# Reading a minibinder's interface with an acetyltransferase

A tryptophan set among the leucines of a helix is the most distinctive residue of this site on an acetyltransferase from Actinomycetes. The site also includes several arginines and an aspartate-rich loop.

Target sequence: MVIRRAEPADAEAIAVVHVRSWQAAYAGLMPQDHLDGLTPAMRLPLWERLLREPSWPRTGFLVAERDGSVAGFAGFGPGRDADVAPATTAEITTIYLLPEMWAAGIGSRLMTAAVDAMSAAGYEQATLWVVDANARARRFYERTGWRPDGAVQRDDSDGFPLTEIRYRRALEPRG

Starting minibinder, 64 residues: MVYKVELVESSDEFDVFRPAESGDKVFYYSKKKKTAKIVSNGKSITYRAYLFKEDDEWVLYILR

The predicted pose of the binder on its target:
Amino acid sequence: MVIRRAEPADAEAIAVVHVRSWQAAYAGLMPQDHLDGLTPAMRLPLWERLLREPSWPRTGFLVAERDGSVAGFAGFGPGRDADVAPATTAEITTIYLLPEMWAAGIGSRLMTAAVDAMSAAGYEQATLWVVDANARARRFYERTGWRPDGAVQRDDSDGFPLTEIRYRRALEPRG
Amino acid sequence: MVYKVELVESSDEFDVFRPAESGDKVFYYSKKKKTAKIVSNGKSITYRAYLFKEDDEWVLYILR
Repeated sequence: MVIRRAEPADAEAIAVVHVRSWQAAYAGLMPQDHLDGLTPAMRLPLWERLLREPSWPRTGFLVAERDGSVAGFAGFGPGRDADVAPATTAEITTIYLLPEMWAAGIGSRLMTAAVDAMSAAGYEQATLWVVDANARARRFYERTGWRPDGAVQRDDSDGFPLTEIRYRRALEPRG
Repeated sequence: MVYKVELVESSDEFDVFRPAESGDKVFYYSKKKKTAKIVSNGKSITYRAYLFKEDDEWVLYILR
């Protein structure tokens, strides 16, 4: 199993992981018809453009490969929330694995690589947002060093309500 | 998420969009920050977002 920087050729595989992970992770947390309507083709133009952009070291995407195939990906960049300083606070913007890979320890390795990349880029801390009801994701974040910071938001942009909570962690200084 | 959108207003700080089809969302897009603030029912959330033109339509991609 290899963790590496994402490349433009990964766009289709990342789009597939993105959609499949959403459909499995949010079953029972979002309307089924919303999830059933997601397709990788809807996301592909985004990933093609993102992976062409020069980004490293302050923004970046990583993939986890297993047996020659992309099993997961993560992205990070400067924090976007109004109450953080983007020069010193990063955000995990996305992190997903294929559902069949959730129990294989790949997520922890991908998170470690993302945390290392954010620390190497000079960030001092990082945040992420997670659906409150997503117990699996919250457990994973807590086991990998993240804690709720008290921020909560209510998101109904898709036509149904979601409560999200923000997690935060310190990043080891790079000396 | 992917939204087909129409430009309503432009300013130095942000461009304002509405859904190309019927809907009550309003999008405040910052090209400088690569963010979209989505306002619906008096509430708003800001997402990392990317706007570009496809086949003469504006398309807004939300990274989540």

All structures and binding outcomes here come from computation, not measurement. Each variant is built on the working design, the best so far, and compared with it. Swaps always name binder residues and carry forward only where stated.

## The binder's strands and C terminus

Binder Tyr3 (strand 1) and Tyr47 (strand 5) hydrogen-bond to target Ser157, Tyr47 also to Asp155, while Ile62 (strand 6) grazes target Arg43 and Leu46. What follows from p.Tyr3Leu, p.Tyr47Leu and p.Ile62Trp?

Prediction: Computed binding goes down, and no reliable pose emerges. Lost hydroxyls or added bulk could be responsible.

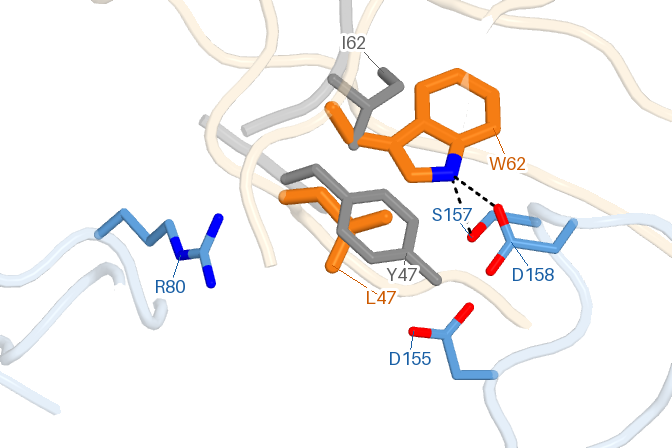
Swaps p.Ile62Trp and p.Tyr47Leu near target Asp155 and Ser157, with old side chains gray, new ones orange and target residues blue. Here and below, any dashes link polar atoms that lie close in one sampled model; the text follows the consensus of the predictions, so the two can differ.

Binder Ile45 (strand 5) rests on target Gln153 and Asp155, and Tyr61 (strand 6) on Pro45 and Leu46. The binder's terminal Arg64 contacts target His18 and Trp22 and pairs with Asp155 and Glu164. How do p.Ile45Gln, p.Tyr61Val and p.Arg64Asn fare?

Prediction: The variant scores far below the working design and cannot be placed with confidence. Removing a positive charge beside acidic residues is one possible cause.

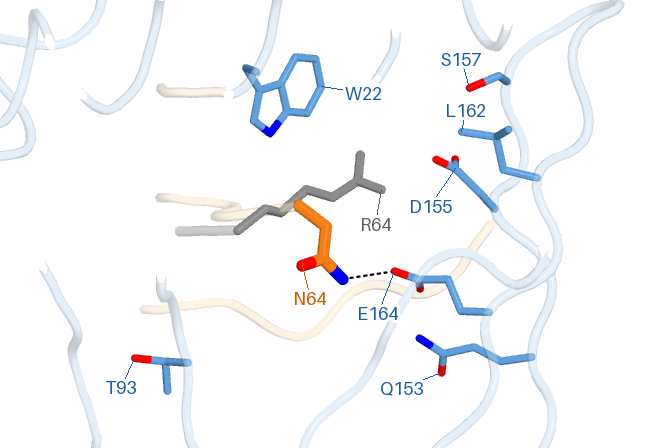
Swap p.Arg64Asn with target Trp22, Asp155 and Glu164.

Binder Ser40, on strand 4, only brushes target Asp156. What does p.Ser40Ala do?

Prediction: The modelled interface improves, and the swap is kept. Ala40 makes no lasting contact, but binder Tyr47 now leans on target Asp155, and Arg64 gains a backbone hydrogen bond to target Tyr96. The benefit may be indirect.

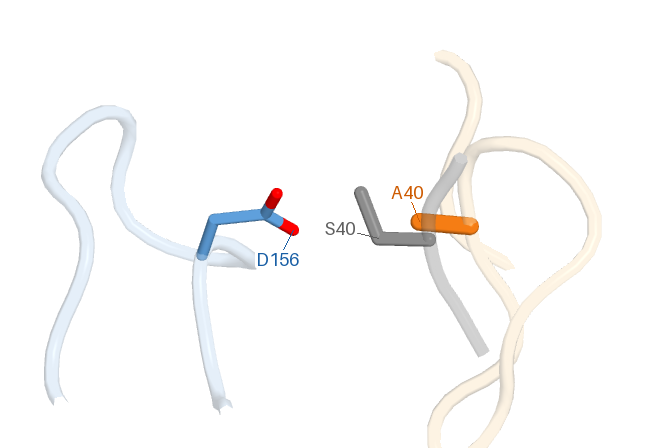
Swap p.Ser40Ala beside target Asp156.

Lys25, in a binder loop, lies against target Ser157 and hydrogen-bonds to its backbone. What happens with p.Lys25Val?

Prediction: Computed binding goes down sharply, leaving the pose uncertain. Valine probably lacks the reach, as well as the donor group, to hold this loop.

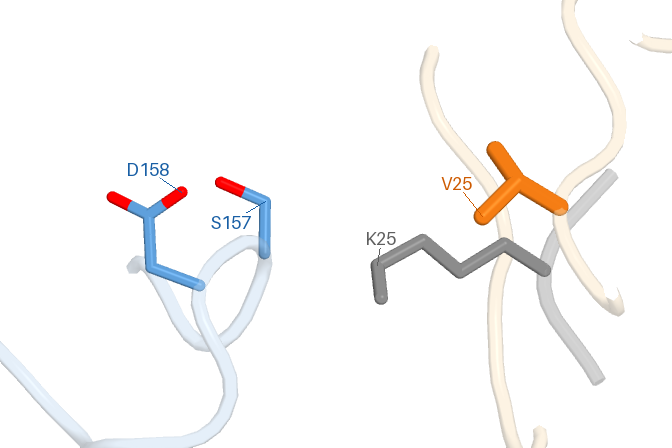
Swap p.Lys25Val near target Ser157 and Asp158.

Binder Arg48 (strand 5) pairs with target Glu91, bonds to the Pro78 backbone and touches Arg80 and Thr93. Binder Tyr61 covers target Leu46, and Arg64 pairs with Asp155 and Glu164. What of p.Arg48Asn, p.Tyr61Leu and p.Arg64Asp?

Prediction: These swaps are expected to hurt badly, and no dependable pose is found. Asp64 may be repelled by the target's carboxylates, though its effect is not isolated.

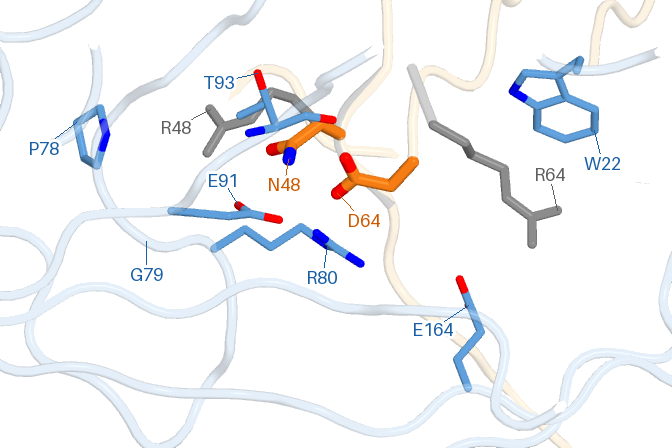
Swaps p.Arg64Asp and p.Arg48Asn, overlaid on the earlier pose, with target Trp22, Glu91 and Glu164.

Binder Tyr3 now hydrogen-bonds to target Asp158, while Phe52 (strand 5) lies on target Leu46 and Arg49. Where do p.Tyr3Val and p.Phe52Arg lead?

Prediction: The modelled interface deteriorates greatly, with no trustworthy pose. Placing arginine opposite arginine may contribute, as may the missing hydroxyl.

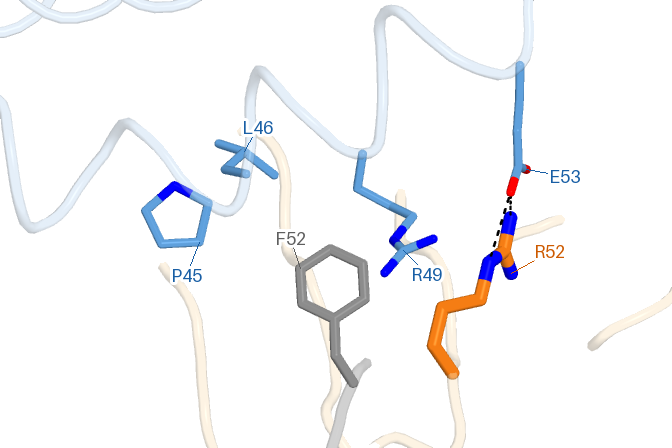
Swap p.Phe52Arg with target Leu46, Arg49 and Glu53.

## Along the binder's fifth strand

Binder Val2 (strand 1) skims target Met42 and Arg43, and Tyr47 touches and bonds to target Asp155. How do p.Val2Gln and p.Tyr47Asn compare?

Prediction: Computed binding is about unchanged. Gln2 touches target Met42 and bonds to its backbone, while Asn47 bonds to target Arg80. These contacts may offset the lost ones.

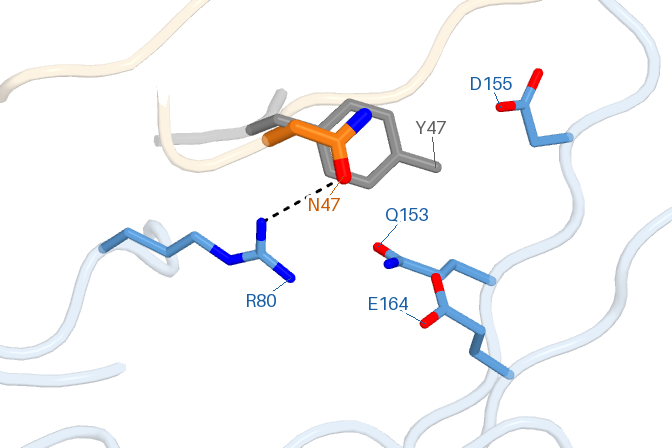
Swap p.Tyr47Asn with target Arg80 and Asp155.

Binder Arg48 still engages target Pro78, Arg80, Glu91 and Thr93. What does p.Arg48Gln do alone?

Prediction: It scores below the working design. Gln48 makes only glancing contacts, the pose shifts, and binder Tyr47 and Tyr50 lose their packing against target Asp155 and Leu46, respectively. In this background, the salt bridge to Glu91 may help position the binder.

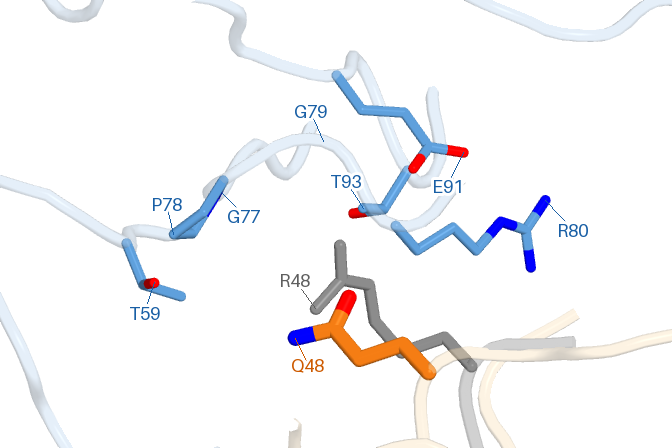
Swap p.Arg48Gln with target Arg80, Glu91 and Thr93.

On binder strand 5, Lys43 has no regular partner, Ile45 meets target Gln153 and Asp155, and Phe52 meets target Leu46 and Arg49. What comes of p.Lys43His, p.Ile45Val and p.Phe52Glu?

Prediction: Computed binding goes up, and all three carry forward. His43 bonds to target Arg154 and touches Asp156, Val45 keeps isoleucine's partners, and Glu52 forms a salt bridge with target Arg49. Either new polar contact could explain the gain.

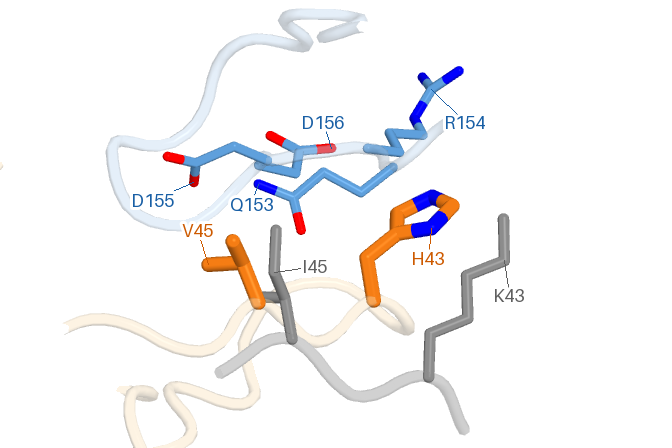
Swaps p.Ile45Val and p.Lys43His along target Gln153 to Asp156.

Binder Tyr47 bonds to target Asp155, Arg48 to Pro78 and Glu91, and Arg64 now to His18, Asp155, Ser157 and Asp158. What is the effect of p.Tyr47Lys, p.Arg48Gln and p.Arg64Lys?

Prediction: The variant scores above the working design and replaces it. Lys47 pairs with target Asp155, and Gln48 bonds to Thr93. Lys64 retains target His18, Ser157 and Asp158 and lies against Trp22. Giving each aspartate its own lysine may outweigh the cost that Gln48 shows alone.

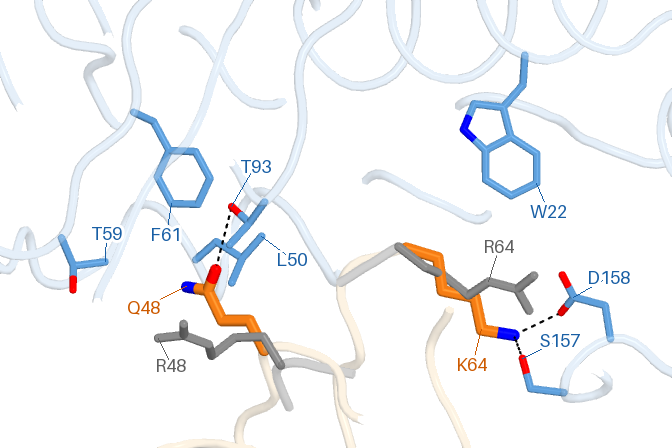
Swaps p.Arg64Lys and p.Arg48Gln with target Trp22, Thr93 and Asp158.

## The target's loops

Binder Ile38 (strand 4) touches target Ser157, Thr46 (strand 5) makes a backbone hydrogen bond to Arg80, and Lys64 holds His18, Trp22, Ser157 and Asp158. How do p.Ile38Phe, p.Thr46Ala and p.Lys64Ala turn out?

Prediction: Computed binding goes down steeply. Phe38 touches target Asp156 and Ser157, and Ala46 preserves the backbone bond, but Ala64 scarcely reaches His18 and Trp22. Losing the lysine seems the likeliest cause, although the swaps are not separated.

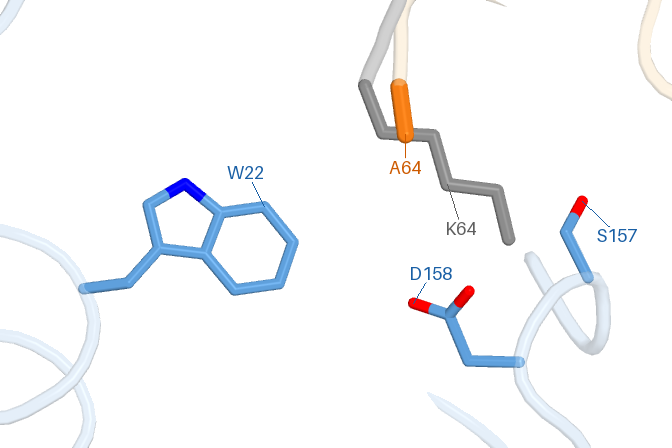
Swap p.Lys64Ala with target Trp22, Ser157 and Asp158.

Lys33, in a binder loop, has no persistent target contact. What does p.Lys33Arg bring?

Prediction: The variant scores about level and is set aside. Arg33 bonds to the backbone of target Arg80, while binder Gln48 loses its bond to Thr93, perhaps an even trade.

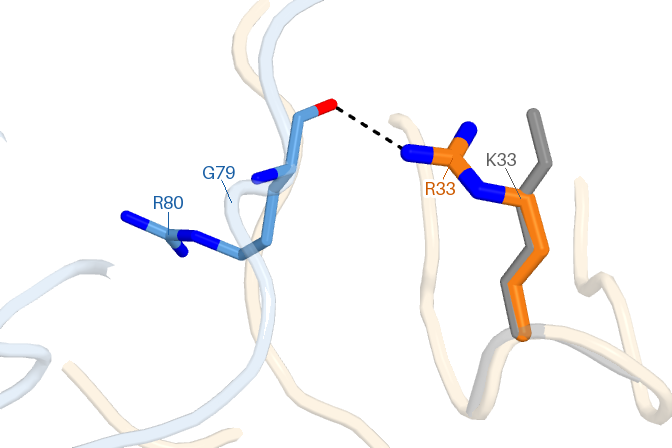
Swap p.Lys33Arg beside target Gly79 and Arg80.

## The target's helical face and the binder's periphery

Binder Val2 touches target Leu46, and Lys47 pairs with Asp155. Leu63, in the binder's tail, nestles among target Trp47, Leu50, Phe61 and Thr94. What follows from p.Val2Leu, p.Lys47Met and p.Leu63Pro?

Prediction: The modelled interface deteriorates severely, and the pose is unresolved. Methionine cannot form the salt bridge, and proline may distort the tail, so either could matter.

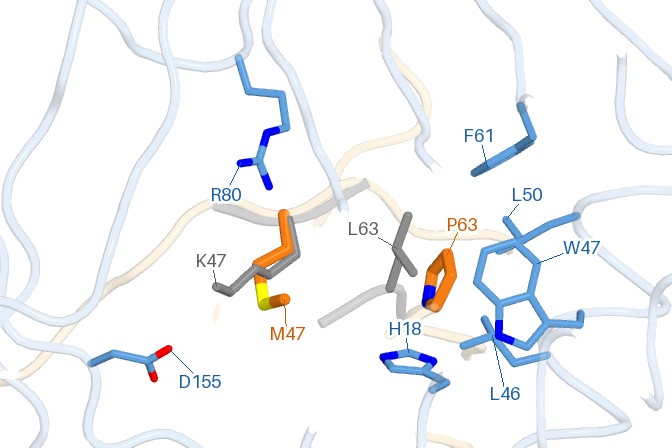
Swaps p.Leu63Pro and p.Lys47Met, overlaid on the earlier pose, with target Trp47, Phe61 and Asp155.

Binder Lys33 remains unpartnered, and Tyr50 (strand 5) lies across target Arg49 and Leu50. How does p.Lys33Arg fare alongside p.Tyr50Val?

Prediction: The pair is expected to help, and both are kept. Arg33 bonds to the backbones of target Gly79 and Arg80, and Val50 touches Arg49. Binder Glu54 and Tyr61 gain polar contacts with Arg49, and Gln48 reaches target Leu50. Since Arg33 alone changes little, valine appears to tip the balance, perhaps by making room for its neighbours.

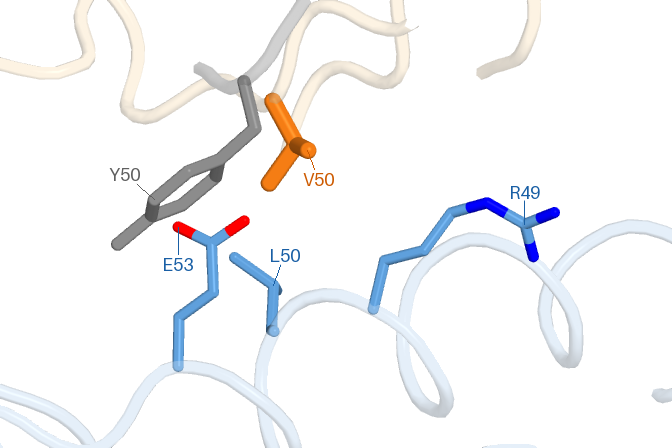
Swap p.Tyr50Val with target Arg49, Leu50 and Glu53.

Binder Leu63 now contacts target Leu46, Trp47, Leu50, Phe61 and Thr94. What happens with p.Leu63Glu?

Prediction: It scores far below the working design. Glu63 retains only the two leucines, and binder Lys34 and Thr46 lose their bonds to target Glu53 and Arg80, respectively. A carboxylate is probably costly to bury in this hydrophobic pocket.

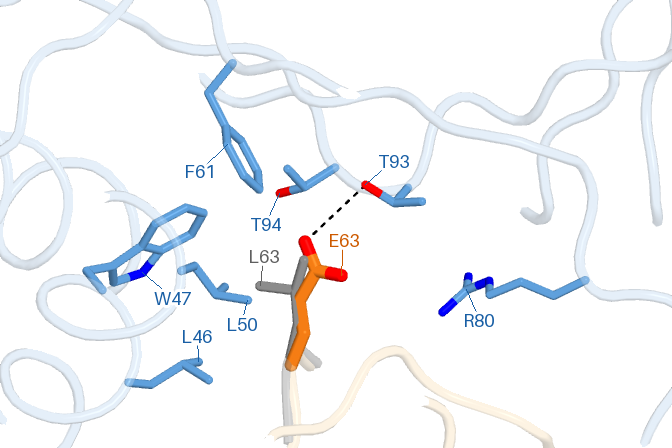
Swap p.Leu63Glu with target Leu46, Trp47, Leu50 and Phe61.

Binder Tyr61 rests on target Pro45, Leu46 and Arg49, hydrogen-bonding to the arginine. What about p.Tyr61Leu?

Prediction: Computed binding goes down. Leu61 keeps the packing without the hydrogen bond. Binder Glu52 loses a salt bridge to target Arg52, and Leu63 loses target Leu50 and Phe61, suggesting that tyrosine helps seat the tail.

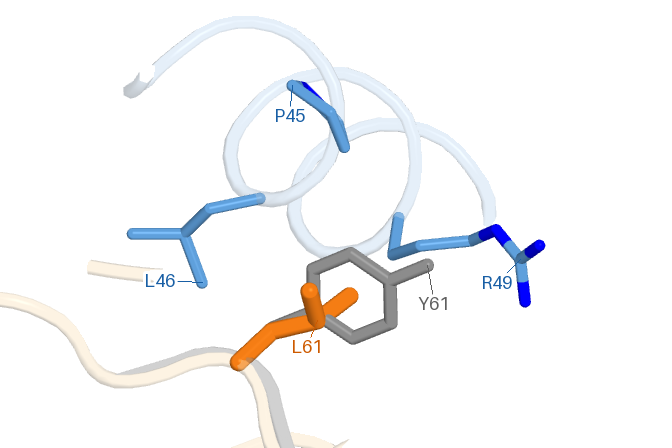
Swap p.Tyr61Leu with target Pro45, Leu46 and Arg49.

Ser11, in a binder loop, makes no sustained contact with the target. What does p.Ser11Gly do?

Prediction: Computed binding holds roughly steady, and the swap is not kept. Gly11 also has no partner, which probably explains the outcome despite small contact changes elsewhere.

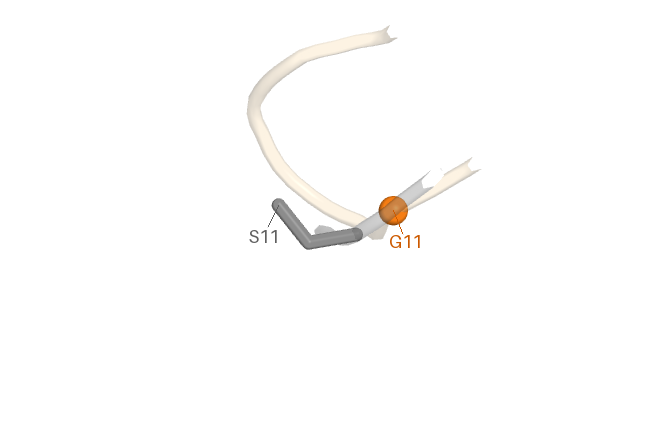
Swap p.Ser11Gly, with no target residue near enough to draw.

## The whole interface

The best design overall scores far above the start in predicted binding and has a confidently modelled interface. It carries p.Lys33Arg, p.Ser40Ala, p.Lys43His, p.Ile45Val, p.Tyr47Lys, p.Arg48Gln, p.Tyr50Val, p.Phe52Glu and p.Arg64Lys.

Its sequence: MVYKVELVESSDEFDVFRPAESGDKVFYYSKKRKTAKIVANGHSVTKQAVLEKEDDEWVLYILK

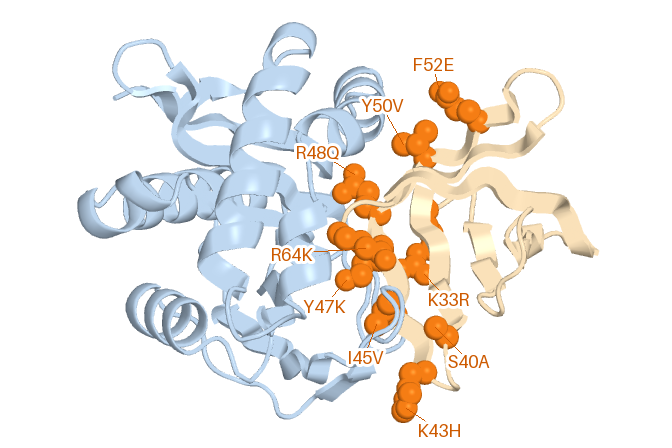
The final complex, with the target pale blue, the binder pale orange and side chains that differ from the start as orange spheres.

Against the target's helix, the predictions favor a hydrophobic leucine at binder position 63, in the pocket around target Trp47 and Phe61, and a tyrosine at 61 that both packs and hydrogen-bonds. Near target Arg49, they favor a compact valine at binder position 50 and, on evidence from a combined swap, glutamate at 52.

Along target Asp155 to Asp158, the predictions favor long, positive binder side chains at 25 and 64, with a small alanine at 40. Binder His43, Val45, Lys47, Gln48 and Arg33 belong to favorable combinations, but none is shown to help alone.

The changes to avoid are an acid at binder position 63, valine at 25, leucine at 61 and glutamine at 48 without its accompanying lysines. Short or acidic residues at 64 also look risky, since every variant carrying one loses much of its predicted binding.